# A nanobody against flagellar assembly factor FliW: design review

The nanobody covers a surface of FliW where hydrophobic side chains on β-strands lie between acidic loops. All structures and binding effects described here are computed, with no measurement behind them.

Target sequence: MQINTEPFGAIEIHEEDVITFPEGIPGFEELRRFTLLSMGEGFVNFFWLQSLERPEICFVVTDPFVIYNGYEVKLEDADVEFLGITSPDTVLTLVVVVIPEDPRDIRVNLKAPLIINVEKKLGKQVLQQDESLPIRYYLNR

Starting nanobody: QLQLVESGGGLVQAGGSMRLSCAASRNTILTYMGWHRQAPGKQRELVAKILGEKTNYADSVKGRFTISRDNTKNTVYLQMNSLKVEDTAVYYCAAFRDGTEPDYWGQGTQVTVSS

Backbone model:
Amino acid sequence: MQINTEPFGAIEIHEEDVITFPEGIPGFEELRRFTLLSMGEGFVNFFWLQSLERPEICFVVTDPFVIYNGYEVKLEDADVEFLGITSPDTVLTLVVVVIPEDPRDIRVNLKAPLIINVEKKLGKQVLQQDESLPIRYYLNR
Amino acid sequence: QLQLVESGGGLVQAGGSMRLSCAASRNTILTYMGWHRQAPGKQRELVAKILGEKTNYADSVKGRFTISRDNTKNTVYLQMNSLKVEDTAVYYCAAFRDGTEPDYWGQGTQVTVSS
């Protein structure tokens, strides 16, 4: 299928590469269908989370297990049921990267990961209860 | 739909190393990718699989084989070290779209370990 994106123009994606966020993402609750795109050279663990509904809306995401030593995610039974998770092997975890004008302030929110069931293609932003997880974890400091 | 092409197989002496590559025809960011092998007279068995940074290995290869991926090239790698004669097999790249069984297979590449 072909989708429109502002950064990349029209691109081809497969239907099985579409992730549904049934509740959207906080602040963007009306946006429910996304796809992941590689950011290209030099950004191996960074991805675009591109909206299918609004071509101009695109988040940068990364794998928190690569950047934060000892990162752990806890999912409550309600989240497991909502996402249809039957095995931890089907879970992909990502965090939103905030890229302000000053690159020294590039950061992630480790307390609010995006949890994706790759089997069911369902996603949700799940606030972690661990108070030690930073909401601003700087990548360039 | 999804096409998988293996390369890098061949003949190697026991104790040697070899790296296999699997090129996918489209991005596989949301896809479990893996390697299976089939030795003569045996059933095909899982060697390793990867999703994001999560990896799993068969007990027979733990510590010797490493699966990795480069999503910018849509490519999965199997680094095989300390190779043994019993590692001789056809190695298949596989993708798991749904469930626990692979939905897509490559054509296979022969790895032969001589003593």

Numbering runs sequentially along each chain and follows no antibody scheme.

In the starting design, CDR1 sets Ile29 against target Leu36, Leu37 and Phe47, and Leu30 against target Asp17, Ile19 and Leu36. Binder Arg26 and Arg97 form salt bridges with target Glu16 and Asp17, while binder Tyr32, Lys49 and Lys54 engage the target segment from Pro88 to Val91. This design is the first running best.

## 1. p.Gly99Ser

Against the target, p.Gly99Ser makes for an essentially unchanged binder in the prediction. In CDR3, Gly99 only grazes target Glu119, and serine adds a faint touch on Thr90. Elsewhere, binder Lys49 loses its salt bridge to target Asp89, and binder Arg97 stops packing against target Glu16, at no evident net cost. The starting design remains the running best.

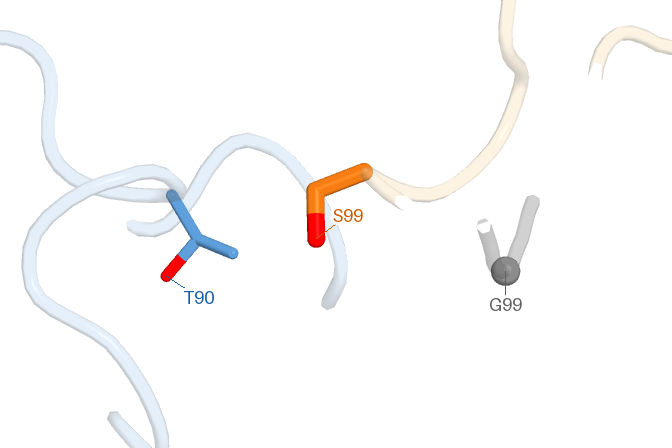
The p.Gly99Ser swap near target Thr90, with the old binder laid onto the new pose, the old side chain gray, the new one orange and the target blue. Each close-up shows one of several predicted models, with close polar atoms joined by dashes; the description keeps to bonds found in a majority of the models.

## 2. p.Gly52Asn

The forecast for p.Gly52Asn is a probable impairment, and a large one. Gly52 in CDR2 lightly touches target Leu92, and with asparagine the binder has no reliable placement. The position may lack room for a side chain, or need a backbone shape that glycine adopts more easily.

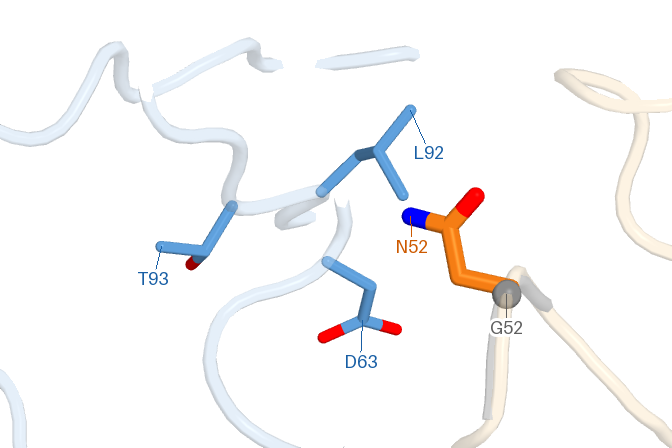
The p.Gly52Asn variant laid onto the earlier pose, beside target Asp63, Leu92 and Thr93.

## 3. p.Lys49Tyr/p.Arg97Lys

With p.Lys49Tyr/p.Arg97Lys, affinity for the target is expected to decrease sharply. Beforehand, Lys49 in CDR2 pairs with target Asp89, and Arg97 in CDR3 with target Glu16 and Asp17. Tyrosine removes a positive charge, while lysine keeps one but lacks arginine's broad hydrogen-bonding group. No trustworthy complex emerges, and either swap could be responsible.

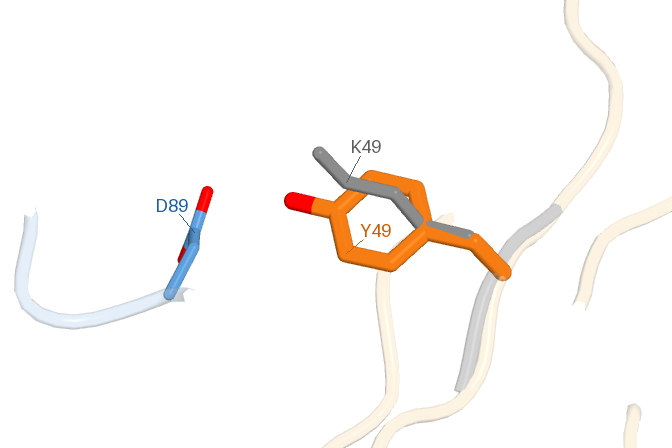
The p.Lys49Tyr swap near target Asp89, with the variant laid onto the earlier pose.

## 4. p.Asp98Gly

For p.Asp98Gly, the computed consequence is that binding improves. This CDR3 position only brushes target Glu119 before and after, so its own contacts do not explain the gain. Removing a negative charge near a glutamate may ease repulsion, and glycine may let the loop settle differently: the backbone of neighbouring Gly99 now hydrogen-bonds to that glutamate. The variant becomes the running best.

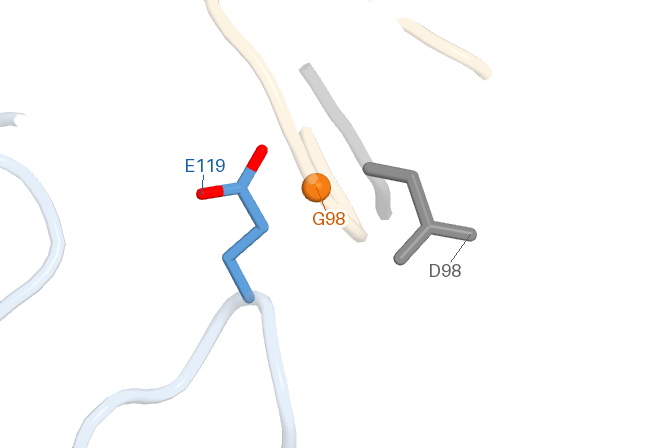
The p.Asp98Gly swap beside target Glu119.

## 5. p.Leu30Tyr/p.Arg97Trp

As modelled, p.Leu30Tyr/p.Arg97Trp leaves the nanobody a far weaker binder. In the running best, Leu30 of CDR1 rests against target Asp17, Ile19 and Leu36, and Arg97 of CDR3 forms a salt bridge with target Glu16. The variant's binding mode is uncertain. Tyrosine may crowd the leucine's site, and tryptophan cannot keep the ion pair, but their effects cannot be separated.

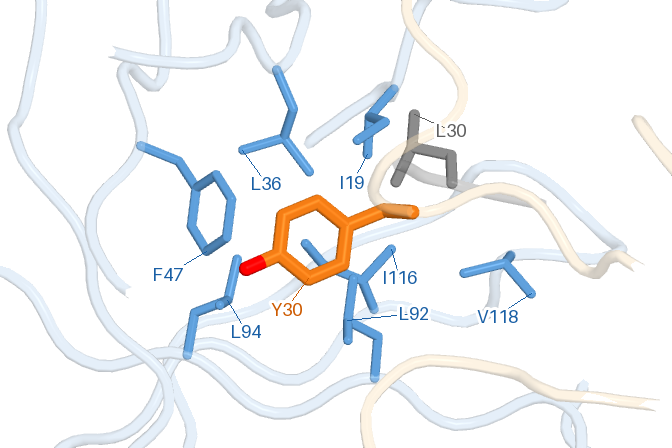
The p.Leu30Tyr swap among target Ile19, Leu36, Phe47, Leu92, Leu94, Ile116 and Val118.

## 6. p.Gly99Ser

Against the target, p.Gly99Ser, now alongside Gly98, makes for a better predicted binder. The backbone hydrogen bond from Gly99 to target Glu119 gives way to light contacts with target Ser87, Asp89 and Thr90, which hardly explain the gain alone. Since the same swap is neutral beside Asp98, its value depends on its neighbour, perhaps through the shape of CDR3. Ser99 joins Gly98 in the running best.

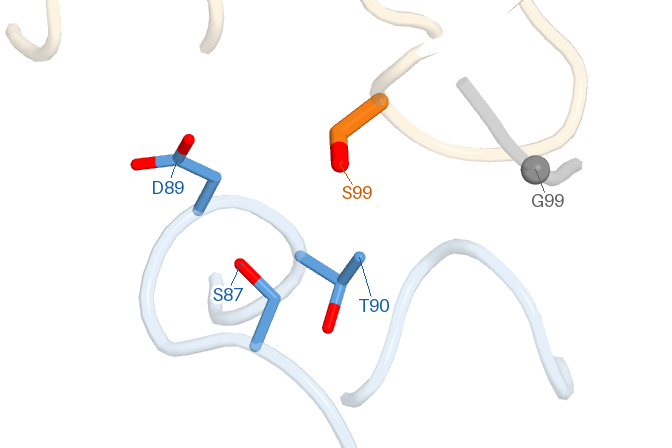
The p.Gly99Ser swap near target Ser87, Asp89 and Thr90, with the old binder laid onto the new pose.

## 7. p.Tyr32Arg

The prediction for p.Tyr32Arg on this target is severe impairment. Tyr32 in CDR1 lies against target Asp89 and hydrogen-bonds to its backbone. Arginine might seem a natural partner for aspartate, yet the variant finds no convincing pose. The ring's shape and the placement of its hydroxyl probably matter more here than opposite charge.

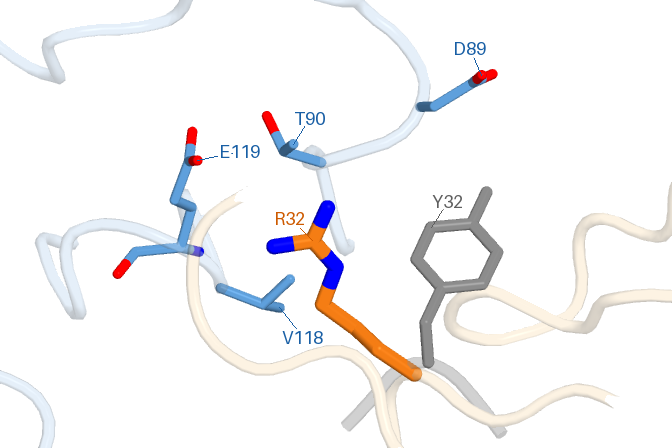
The p.Tyr32Arg variant laid onto the earlier pose, near target Asp89, Thr90, Val118 and Glu119.

## 8. p.Thr31Arg/p.Asp103Leu

With p.Thr31Arg/p.Asp103Leu, affinity is predicted to increase. Neither original residue keeps a steady contact with the target. Arg31 in CDR1 now forms a salt bridge with target Glu16, despite sitting near the like charge of target Lys121. Leu103 in CDR3 just reaches the same glutamate. Adding a positive charge and removing a negative one plausibly suits this acidic loop, though neither swap can be credited alone. Both are carried into the running best.

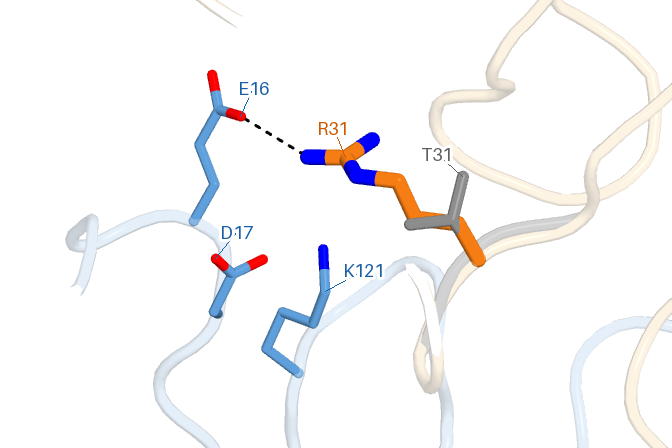
The p.Thr31Arg swap with target Glu16, Asp17 and Lys121.

## 9. p.Ile29Pro

The modelled consequence of p.Ile29Pro is that binding worsens greatly. Ile29 in CDR1 covers target Leu36, Leu37 and Phe47, whereas the proline variant cannot be placed with confidence. Proline offers less hydrophobic reach and constrains the backbone, so it may spoil both the packing and the loop's shape.

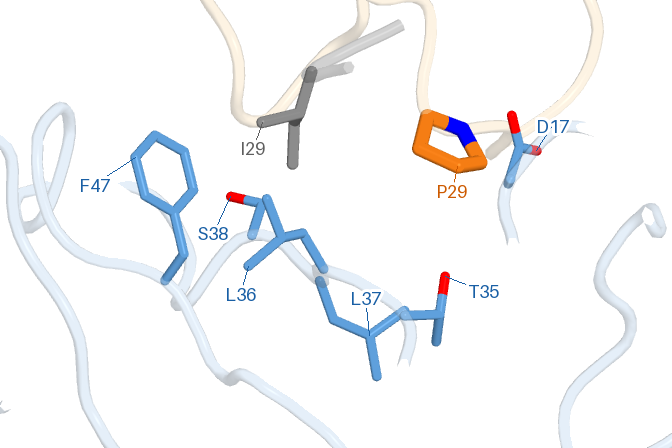
The p.Ile29Pro variant laid onto the earlier pose, by target Leu36, Leu37, Ser38 and Phe47.

## 10. p.Leu103Phe

The swap p.Leu103Phe is expected to leave the nanobody a much weaker binder. Leu103 has only marginal contact with target Glu16, yet phenylalanine leaves the complex poorly defined. That contact does not account for so large an effect. The rigid ring may disturb how CDR3 sits.

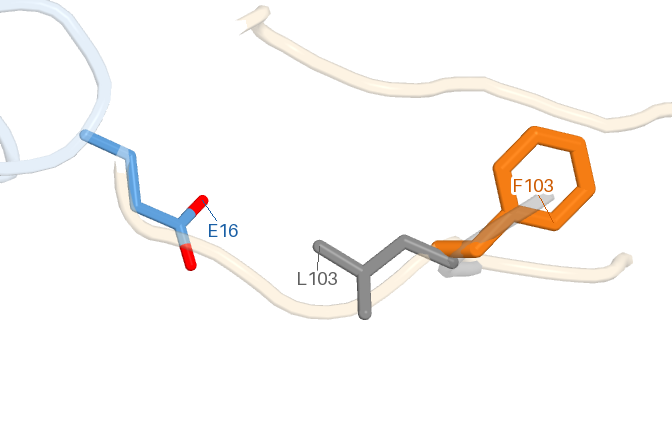
The p.Leu103Phe variant laid onto the earlier pose, next to target Glu16.

## 11. p.Arg97Ser

Against the target, p.Arg97Ser makes for a far worse binder by computation. In this running best, Arg97 no longer has its original salt bridges and merely skims target Val118 and Glu119. Even so, serine yields no dependable pose, a result the direct contacts leave unexplained. Arginine may support CDR3 or supply useful positive charge near an acidic surface.

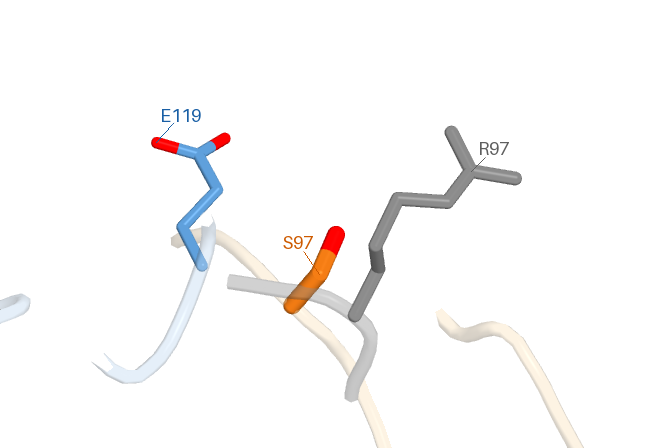
The p.Arg97Ser variant laid onto the earlier pose, near target Glu119.

## 12. p.Lys54Val

For p.Lys54Val, the forecast is major impairment. Lys54 in CDR2 hydrogen-bonds to the backbone of target Pro88 and Val91, while valine makes no lasting contact. A short nonpolar side chain has neither the reach nor the donor group for those bonds, which likely explains the loss. Binder Gln1 gains a hydrogen bond to target His14, but this does not compensate.

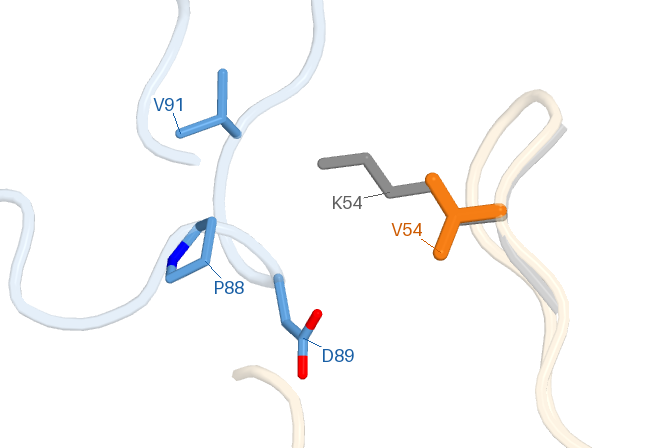
The p.Lys54Val swap beside target Pro88, Asp89 and Val91.

## 13. p.Tyr32Asn

In the event of p.Tyr32Asn, predicted affinity falls steeply. Tyrosine's packing and backbone hydrogen bond at target Asp89 give way to an unresolved binding mode. Asparagine can form hydrogen bonds but is much shorter. Taken with the arginine result, this suggests that polarity alone cannot replace the aromatic side chain.

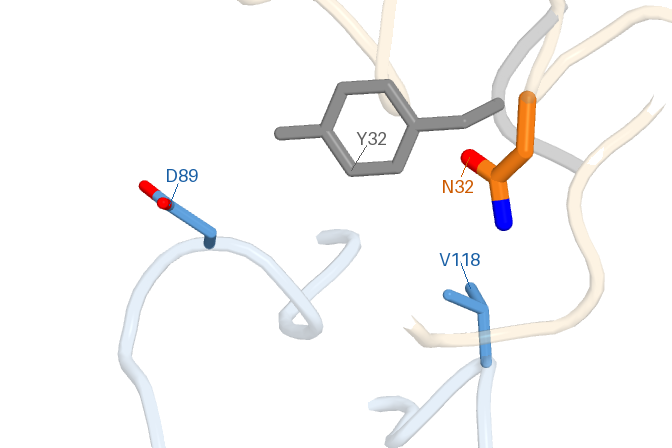
The p.Tyr32Asn variant laid onto the earlier pose, with target Asp89 and Val118.

## 14. p.Ile29Trp

As for p.Ile29Trp, computed binding worsens. Tryptophan retains contact with target Leu36 and Phe47 but loses Leu37. Farther away, binder Lys54 loses its hydrogen bonds to the backbone of target Pro88 and Val91, and binder Ser99 no longer rests on target Asp89. New packing by binder Glu53 and Lys54, against target Phe65 and Asp89 respectively, does not make up the difference. The larger ring appears to shift how the whole nanobody sits.

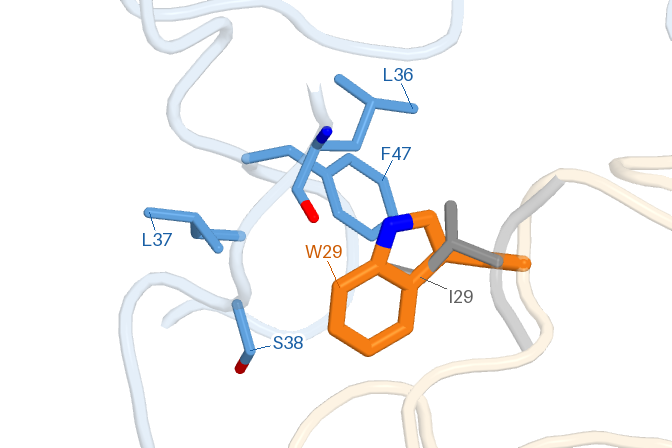
The p.Ile29Trp swap against target Leu36, Leu37, Ser38 and Phe47.

## 15. p.Ser99Asp

In the prediction, p.Ser99Asp leaves the nanobody about as good a binder as before. Ser99 sits against target Asp89. Aspartate keeps that contact, adds packing with target Thr90 and hydrogen-bonds to target Ser87. It also brings a negative charge close to Asp89, which may cancel those gains. The running best keeps serine.

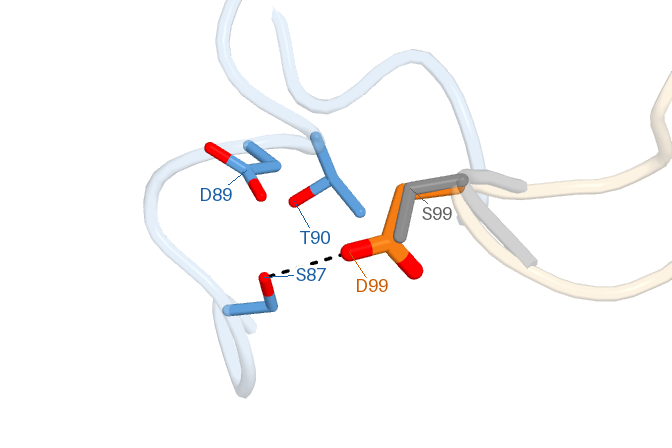
The p.Ser99Asp swap with target Ser87, Asp89 and Thr90.

## 16. p.Glu53Gly/p.Thr55Ile

Against the target, p.Glu53Gly/p.Thr55Ile is predicted to make for a far worse binder. In CDR2, Glu53 leans on target Val66 while lying near the like charge of target Asp63, and Thr55 has no stable contact. Despite removing that possible repulsion, the variant has no credible docking position. Lost packing, a looser loop or the added isoleucine could each contribute.

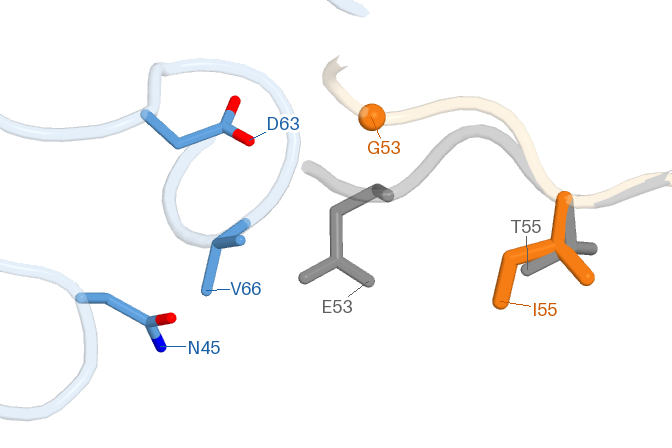
The p.Glu53Gly/p.Thr55Ile variant laid onto the earlier pose, near target Asn45, Asp63 and Val66.

## 17. p.Ile29Gln

The computed outlook for p.Ile29Gln is heavy impairment. Isoleucine's fit against target Leu36, Leu37 and Phe47 is replaced by no well-defined arrangement. A polar amide is probably costly to bury on this patch. Together with proline and tryptophan, glutamine suggests that both shape and hydrophobicity count here.

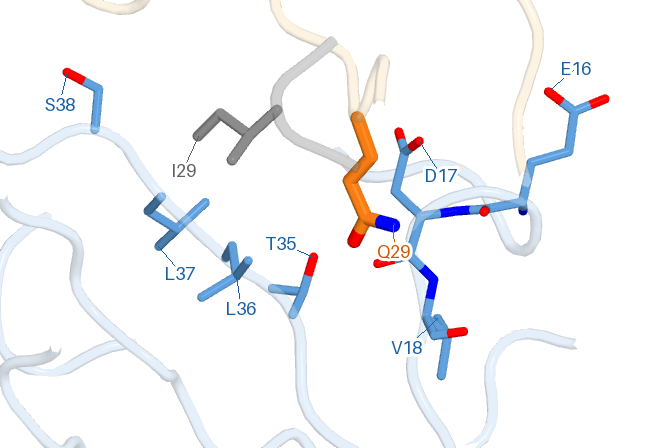
The p.Ile29Gln variant laid onto the earlier pose, by target Glu16, Asp17, Leu36 and Leu37.

## The best design and what FliW wants

The best design is variant 8, carrying p.Thr31Arg/p.Asp98Gly/p.Gly99Ser/p.Asp103Leu. It is predicted to bind far better than the start, with a confidently modelled interface.

Final sequence: QLQLVESGGGLVQAGGSMRLSCAASRNTILRYMGWHRQAPGKQRELVAKILGEKTNYADSVKGRFTISRDNTKNTVYLQMNSLKVEDTAVYYCAAFRGSTEPLYWGQGTQVTVSS

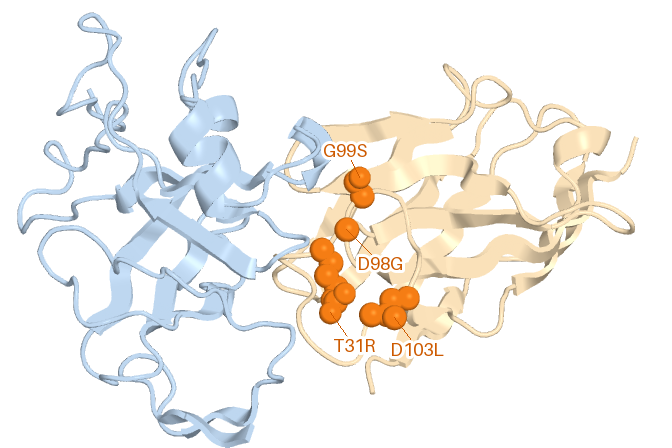
The whole final complex, with the target pale blue, the binder pale orange and the side chains that differ from the start as orange spheres.

On the hydrophobic strands, the predictions favor medium-sized aliphatic side chains: binder Ile29 against target Leu36, Leu37 and Phe47, and probably Leu30 beside it. Binder Asn27 bonds to the backbone of target Leu36, while framework Asn71 and Thr72 extend the contact, though none of these three is varied.

At target Glu16 and Asp17, they favor positive charge and hydrogen bonding. Binder Arg26 pairs with both acids, and binder Arg31 and Tyr104 engage Glu16. Along target Pro88 to Val91, they favor side chains that reach the backbone, namely the binder's aromatic Tyr32 and long, basic Lys54. In CDR3, the preferred combination is Arg97, Gly98, a small polar residue at 99 and Leu103, although most of these touch the target only lightly.

The predictions argue against proline, a polar amide or a bulky ring at binder position 29, against replacing Tyr32 or Lys54, and against assuming that an opposite charge always helps. They also counsel caution at binder Gly52, Arg97 and Leu103, where contact is slight but a single swap sharply reduces predicted binding.